# Substitutions in a minibinder against an ATPase N-terminal domain

The binder covered a patch of strands and loops where hydrophobic side chains lay among charged ones. This surface belonged to the target, an ATPase F1/V1/A1 complex alpha/beta subunit N-terminal domain-containing protein from an Armatimonadota bacterium.

Target sequence: MVVGKIWRISGPLVIAENMKGAQVYEVVEVGDEALIGEIIGLEGDRAIIQVYEDTGGLTVGEKVVGTGKPLLPY

Starting minibinder, 76 residues: MLTEREEKEEKLEKLIIKFLRQFDRLVVITEAFLEMAENGGDKEKVARRALNFIKGEMKNIKKTFEEIKEIMKELQ

The binder's first helix ran across the target's Ile36, Tyr52, Leu71 and Tyr74, while its second reached Glu33, Ala34, Tyr52 and Glu53. Each mutant was compared with its parent, the best design up to that point. All structures and binding effects here were computed, and only experiments could confirm them.

## 1. R21I and F33M

This pair in the first helix was predicted to weaken binding. In the parent, Arg21 lay against the target's Tyr25 and Tyr74, and Phe33 against its Ile36 and Glu53. The mutant could not be placed reliably, leaving its contacts and each substitution's role unknown.

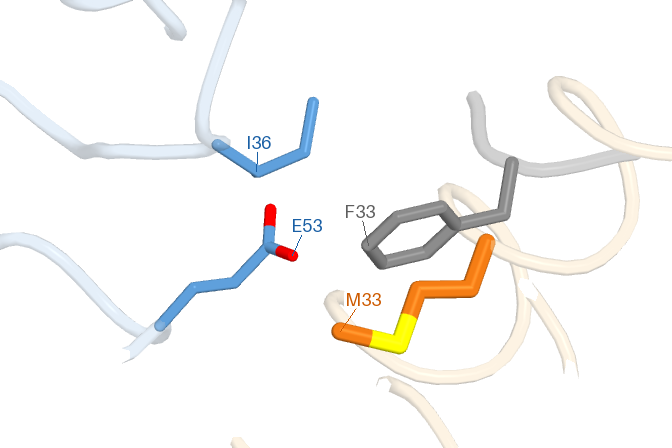
F33M beside the target's Ile36 and Glu53, with the old side chain in gray, the new in orange and target residues in blue. In every panel, a dashed line is a polar contact in that particular model; only those that persist from model to model count as bonds in the text.

## 2. F33T

Predicted affinity fell with F33T alone, and no dependable model of the complex emerged. Threonine is probably too short to cover the target's Ile36 and Glu53 as the phenyl ring had.

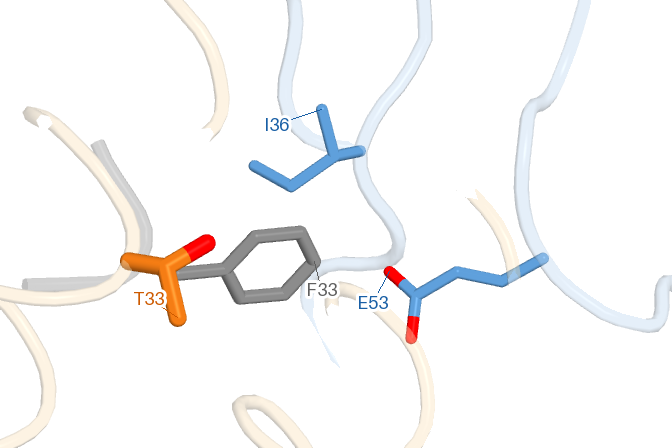
F33T, overlaid on the parent's pose, near the target's Ile36 and Glu53.

## 3. L20I and R21Q

These substitutions left predicted affinity about the same. Leu20 had rested on the target's Tyr74, whereas Ile20 only grazed it and Leu72. Gln21 kept arginine's contact with Tyr74 but not Tyr25, and the binder's Arg49 gained a hydrogen bond to the backbone of the target's Glu33. The changes may have been minor or may have offset one another.

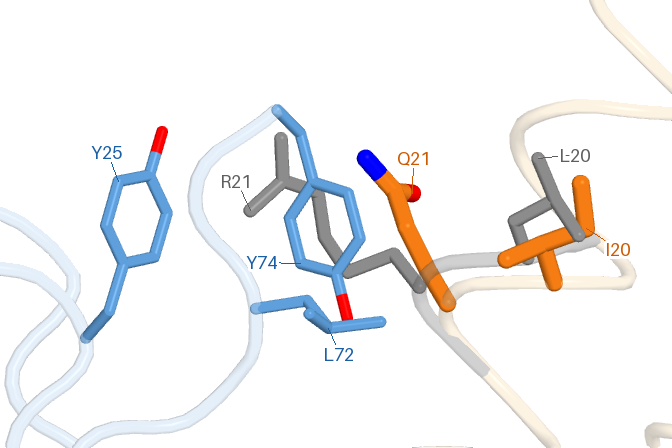
R21Q and L20I with the target's Tyr25, Leu72 and Tyr74.

## 4. R21V and V28M

The mutant carrying R21V and V28M was predicted to bind more weakly. It shortened the side chain facing the target's Tyr25 and Tyr74 and lengthened the one on its Leu71. With the resulting pose uncertain, neither could be singled out.

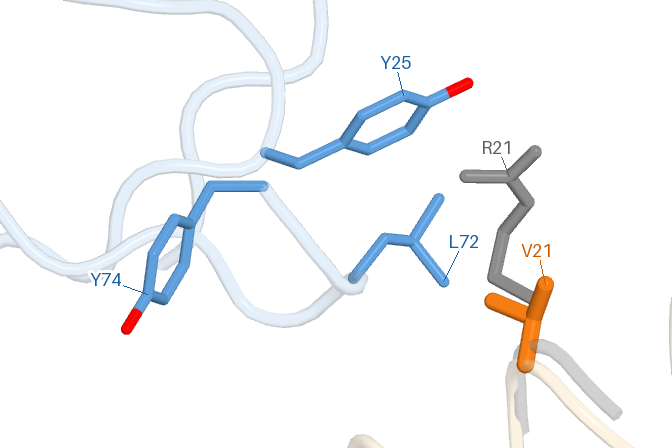
R21V near the target's Tyr25, Leu72 and Tyr74.

## 5. M36P

M36P was expected to hurt binding, and it gave no trustworthy pose. Met36 had touched the target's Ile36. Proline lacks the backbone amide hydrogen that a helix uses for hydrogen bonding, so it may have distorted the first helix.

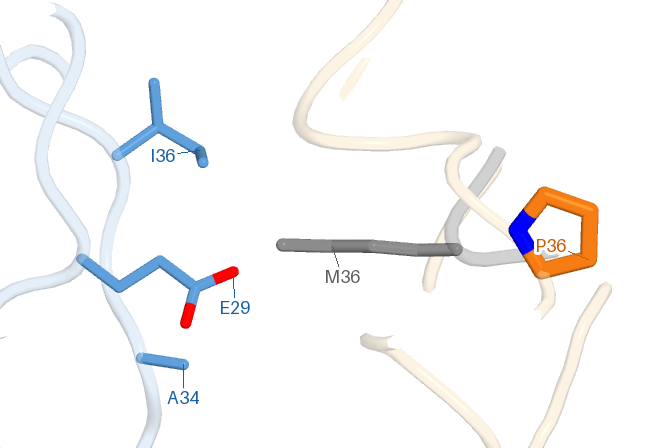
M36P, superimposed on the parent's pose, with the target's Glu29, Ala34 and Ile36.

## 6. R21Y and I29W

Introducing these aromatic residues lowered predicted affinity. Arg21 had contacted the target's Tyr25 and Tyr74, and Ile29 its Ile36 and Tyr52. Tryptophan may have been too large for that space, but an unresolved pose and the accompanying substitution left this open.

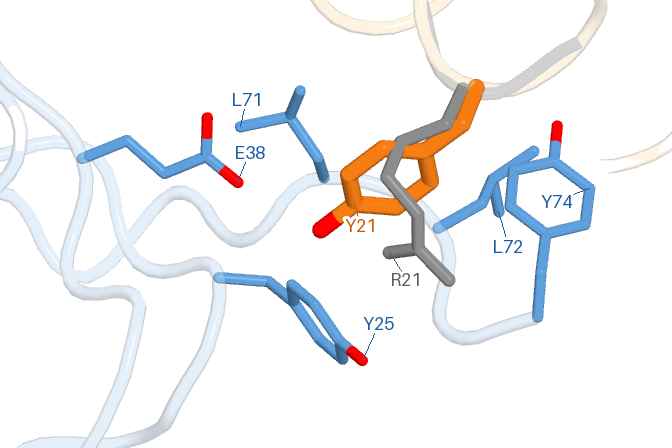
R21Y, laid onto the parent's pose, among the target's Tyr25, Glu38, Leu71, Leu72 and Tyr74.

## 7. R25Y

With R25Y, the binder was predicted to bind more weakly. Arg25 had formed a salt bridge with the target's Glu38 and both packed against and hydrogen-bonded to its Tyr52. No reliable pose was found, but a rigid ring plausibly fitted poorly where a flexible chain had lain.

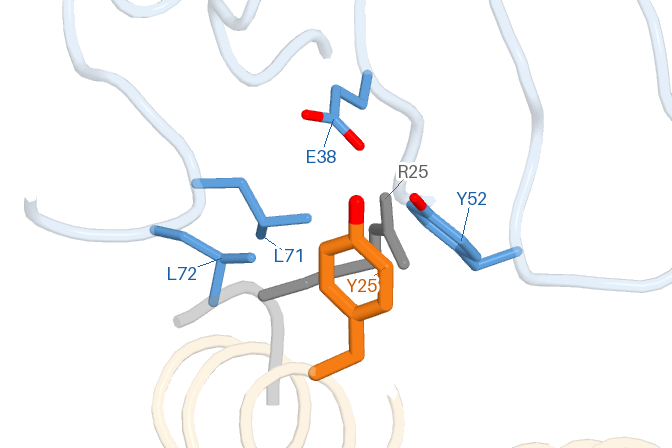
R25Y beside the target's Glu38, Tyr52, Leu71 and Leu72.

## 8. L20T and F33Q

Predicted affinity dropped for L20T with F33Q, and the binder's placement was uncertain. Both made hydrophobic positions polar, one facing the target's Tyr74 and the other its Ile36 and Glu53. Losing the ring may have sufficed, as with F33T.

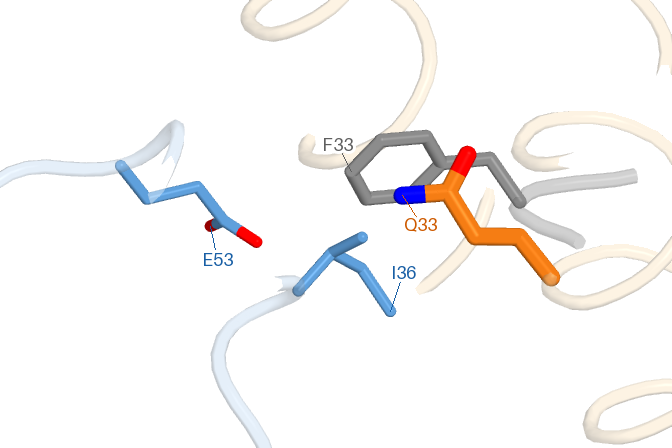
F33Q with the target's Ile36 and Glu53.

## 9. R25E and I29V

Together, R25E and I29V were expected to hurt. Glutamate put a negative charge where arginine had paired with the target's Glu38, and valine trimmed the side chain on its Ile36 and Tyr52. Repulsion or looser packing could have contributed, though no firm pose supported either.

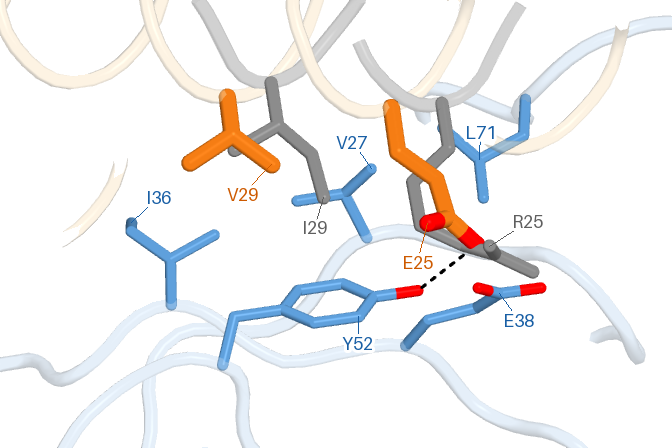
R25E and I29V near the target's Val27, Ile36, Glu38, Tyr52 and Leu71.

## 10. I17N and I29Y

This mutant was predicted to bind less tightly and could not be positioned with confidence. Asparagine replaced a hydrophobic contact with the target's Tyr74, while tyrosine brought a ring and a hydroxyl to the site on its Ile36 and Tyr52. Burying a hydroxyl without a partner can be costly, but either substitution might have been responsible.

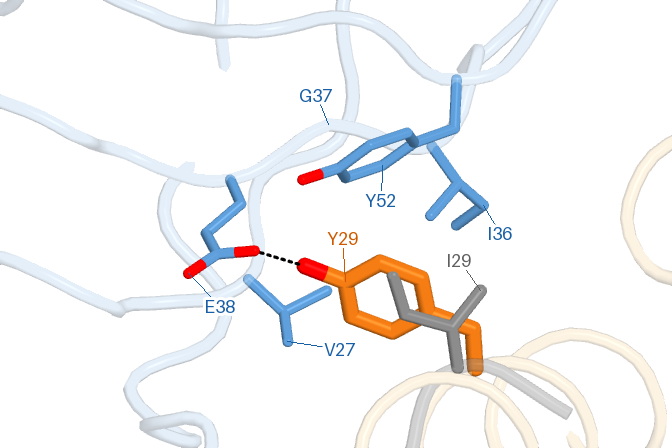
I29Y with the target's Val27, Ile36, Gly37, Glu38 and Tyr52.

## 11. I17V and R25F

Combining I17V with R25F reduced predicted affinity. Valine offered less surface to the target's Tyr74, and phenylalanine could not reproduce arginine's polar bonds to its Glu38 and Tyr52. The pose was unreliable, but the result echoed R25Y in suggesting that a ring did not suit position 25.

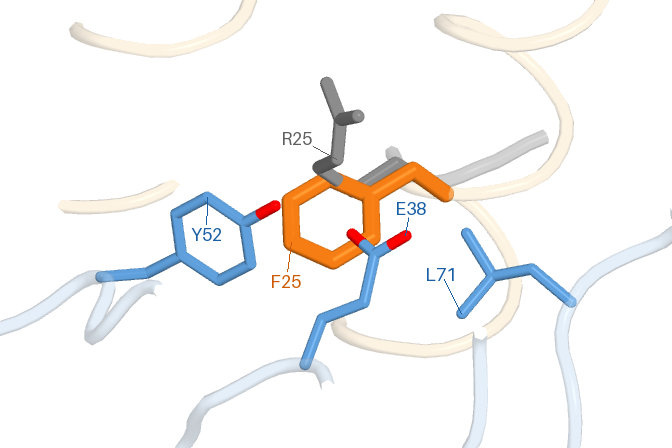
R25F, overlaid on the parent's pose, beside the target's Glu38, Tyr52 and Leu71.

## 12. F33D and E35S

Weaker binding was predicted for F33D with E35S, without a credible pose. Aspartate replaced the ring with an acid near the target's Glu53, and serine lacked the charge that had paired Glu35 with the target's Lys69. Both were plausible liabilities.

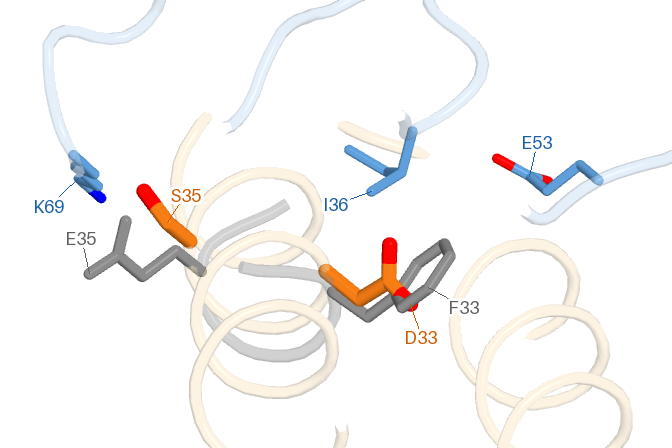
F33D and E35S, laid onto the parent's pose, with the target's Ile36, Glu53 and Lys69.

## 13. R21L

R21L made little difference to predicted affinity. Arginine had packed against the target's Tyr25 and Tyr74, while leucine merely brushed its Leu72 and Tyr74. The arginine's contacts therefore seemed dispensable in this parent.

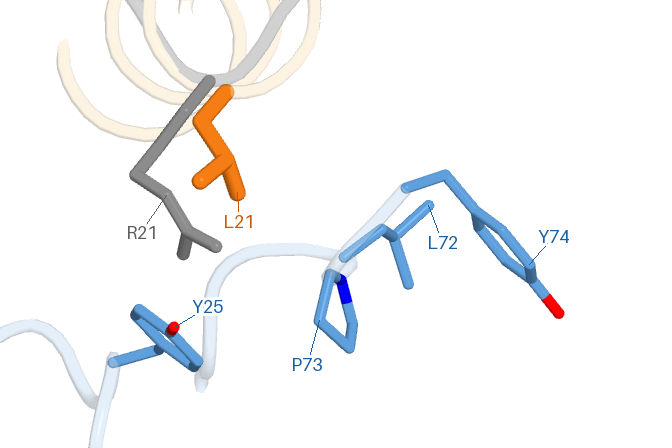
R21L near the target's Tyr25, Leu72, Pro73 and Tyr74.

## 14. I29F and G56K

Predicted affinity rose with I29F and G56K, and this mutant became the parent. Ile29 had touched the target's Ile36 and Tyr52, and Phe29 extended that reach to Val27, Gly37 and Leu71. The binder's Phe53 also gained contact with the target's Ile36, while Met36 lost it.

The ring plausibly filled a hydrophobic site without tryptophan's bulk or tyrosine's hydroxyl. Position 56, in the second helix, made no lasting target contact before or after, but lysine favors a helix more than glycine does and may have contributed.

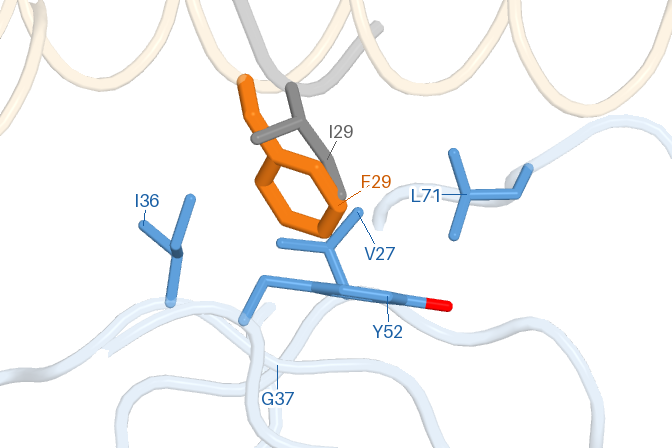
I29F among the target's Val27, Ile36, Gly37, Tyr52 and Leu71.

## 15. V28L and F33R

These substitutions were expected to hurt badly. Val28 had sat on the target's Leu71, and Phe33 on its Ile36 and Glu53. Although arginine might have paired with Glu53, no convincing pose emerged. Loss of the ring, crowding by leucine, or both could have been the cause.

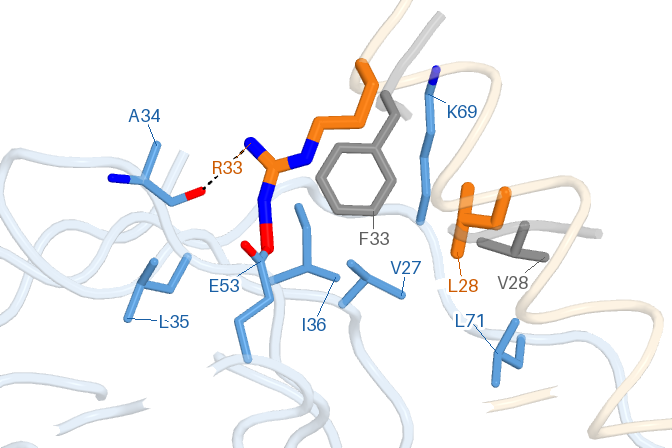
F33R and V28L with the target's Val27, Ala34, Leu35, Ile36, Glu53, Lys69 and Leu71.

## 16. R25M and A32L

The mutant with R25M and A32L was predicted to bind more tightly, and both were carried forward. In this parent, Arg25 only packed against the target's Tyr52, without its earlier polar bonds. Met25 kept that contact and added Leu71, perhaps because a flexible, uncharged chain suited this hydrophobic spot.

Ala32 had made no steady contact, whereas Leu32 lightly touched the target's Val27, Glu29 and Ile36. The binder's Leu20 lost its contact with the target's Tyr74. Neither substitution was tested alone, so the gain belonged to the pair.

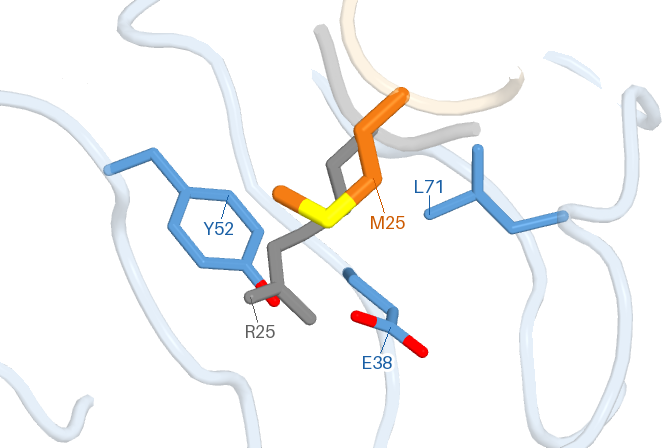
R25M beside the target's Glu38, Tyr52 and Leu71.

## 17. E35L

Predicted affinity fell sharply with E35L. Glu35 had formed a salt bridge with the target's Lys69, but leucine found no stable partner. The binder's Phe29 also lost contact with the target's Leu71, suggesting that the charge pair had helped seat the helix.

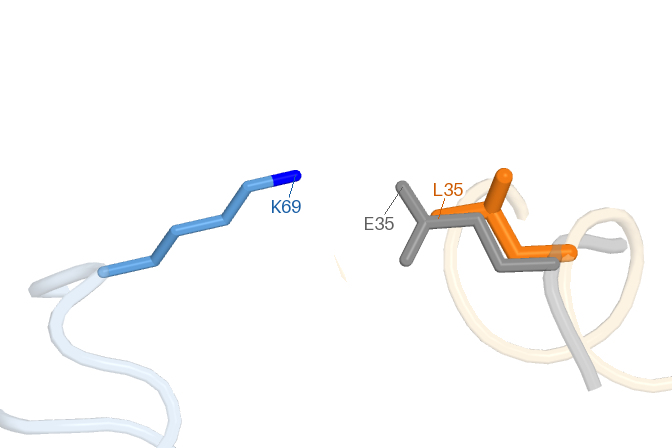
E35L and the target's Lys69.

## 18. M36Q

M36Q was expected to help greatly, and the mutant became the parent. Met36 had by then been resting against the target's Glu29 and Ala34. Gln36 instead hydrogen-bonded to Glu29 and to the backbone of Ala34. Glutamine has a similar reach and, unlike proline, fits a helix well, so the gain probably came from its amide satisfying polar groups that methionine had only covered.

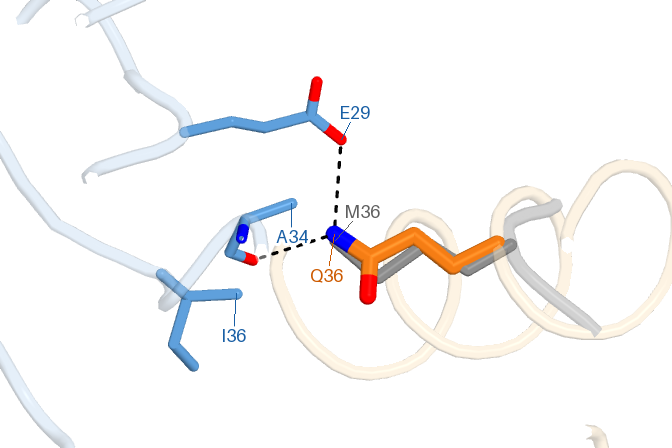
M36Q with the target's Glu29, Ala34 and Ile36.

## 19. F33Y and E57Q

Predicted affinity was essentially unchanged by F33Y with E57Q, so neither was kept. Tyr33 preserved the packing on the target's Ile36 and Glu53 and added a hydrogen bond to Glu53. Position 57 made no steady contact in either form.

Elsewhere, the binder's Leu32 exchanged the target's Glu29 for Val27, Phe29 lost the target's Gly37, and Phe53 lost its Ile36. These shifts may have canceled any benefit from the new bond.

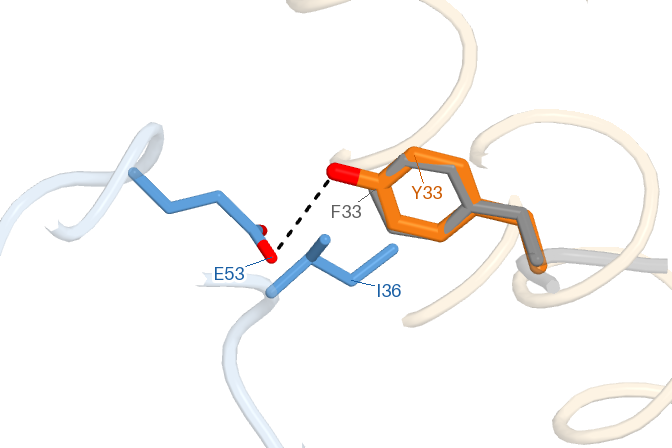
F33Y beside the target's Ile36 and Glu53.

## The final design and the target's preferences

The best design was mutant 18, carrying R25M, I29F, A32L, G56K and M36Q. It was predicted to bind far more tightly than the starting design, with a confidently modelled interface.

Final sequence: MLTEREEKEEKLEKLIIKFLRQFDMLVVFTELFLEQAENGGDKEKVARRALNFIKKEMKNIKKTFEEIKEIMKELQ

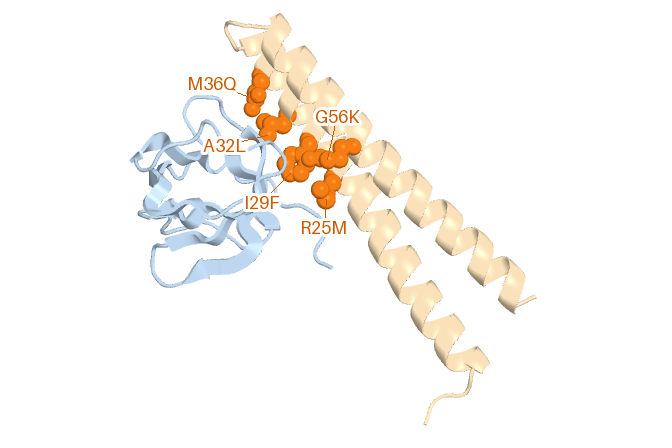
The whole final complex, with the target in pale blue, the binder in pale orange and side chains that differ from the start as orange spheres.

The predictions favored a hydrophobic center over the target's Val27, Ile36, Tyr52 and Leu71. The binder supplied it with phenylalanine at 29, flexible methionine at 25 and an aromatic ring at 33, supported by Val28, Leu32 and Phe53. The evidence for positions 25, 29 and 32 came from paired substitutions.

Around that center, the predictions favored matched polar groups, most clearly Glu35 against the target's Lys69 and Gln36 against its Glu29 and Ala34 backbone. The binder's Lys45 and Arg49 formed salt bridges with the target's Glu33 and Glu53, respectively, and Asp24 bonded to the backbone of its Leu72, though these positions were never varied. Arg21 finally paired with the target's Glu38, but had tolerated leucine or glutamine in the starting design.

The predictions argued against removing the ring at 33, placing a ring at 25, putting proline at 36 and replacing the acid at 35 with leucine. Mutants with an acid at 25, a larger residue at 28, or valine, tyrosine or tryptophan at 29 also fared worse, although each carried another substitution that could have been the cause.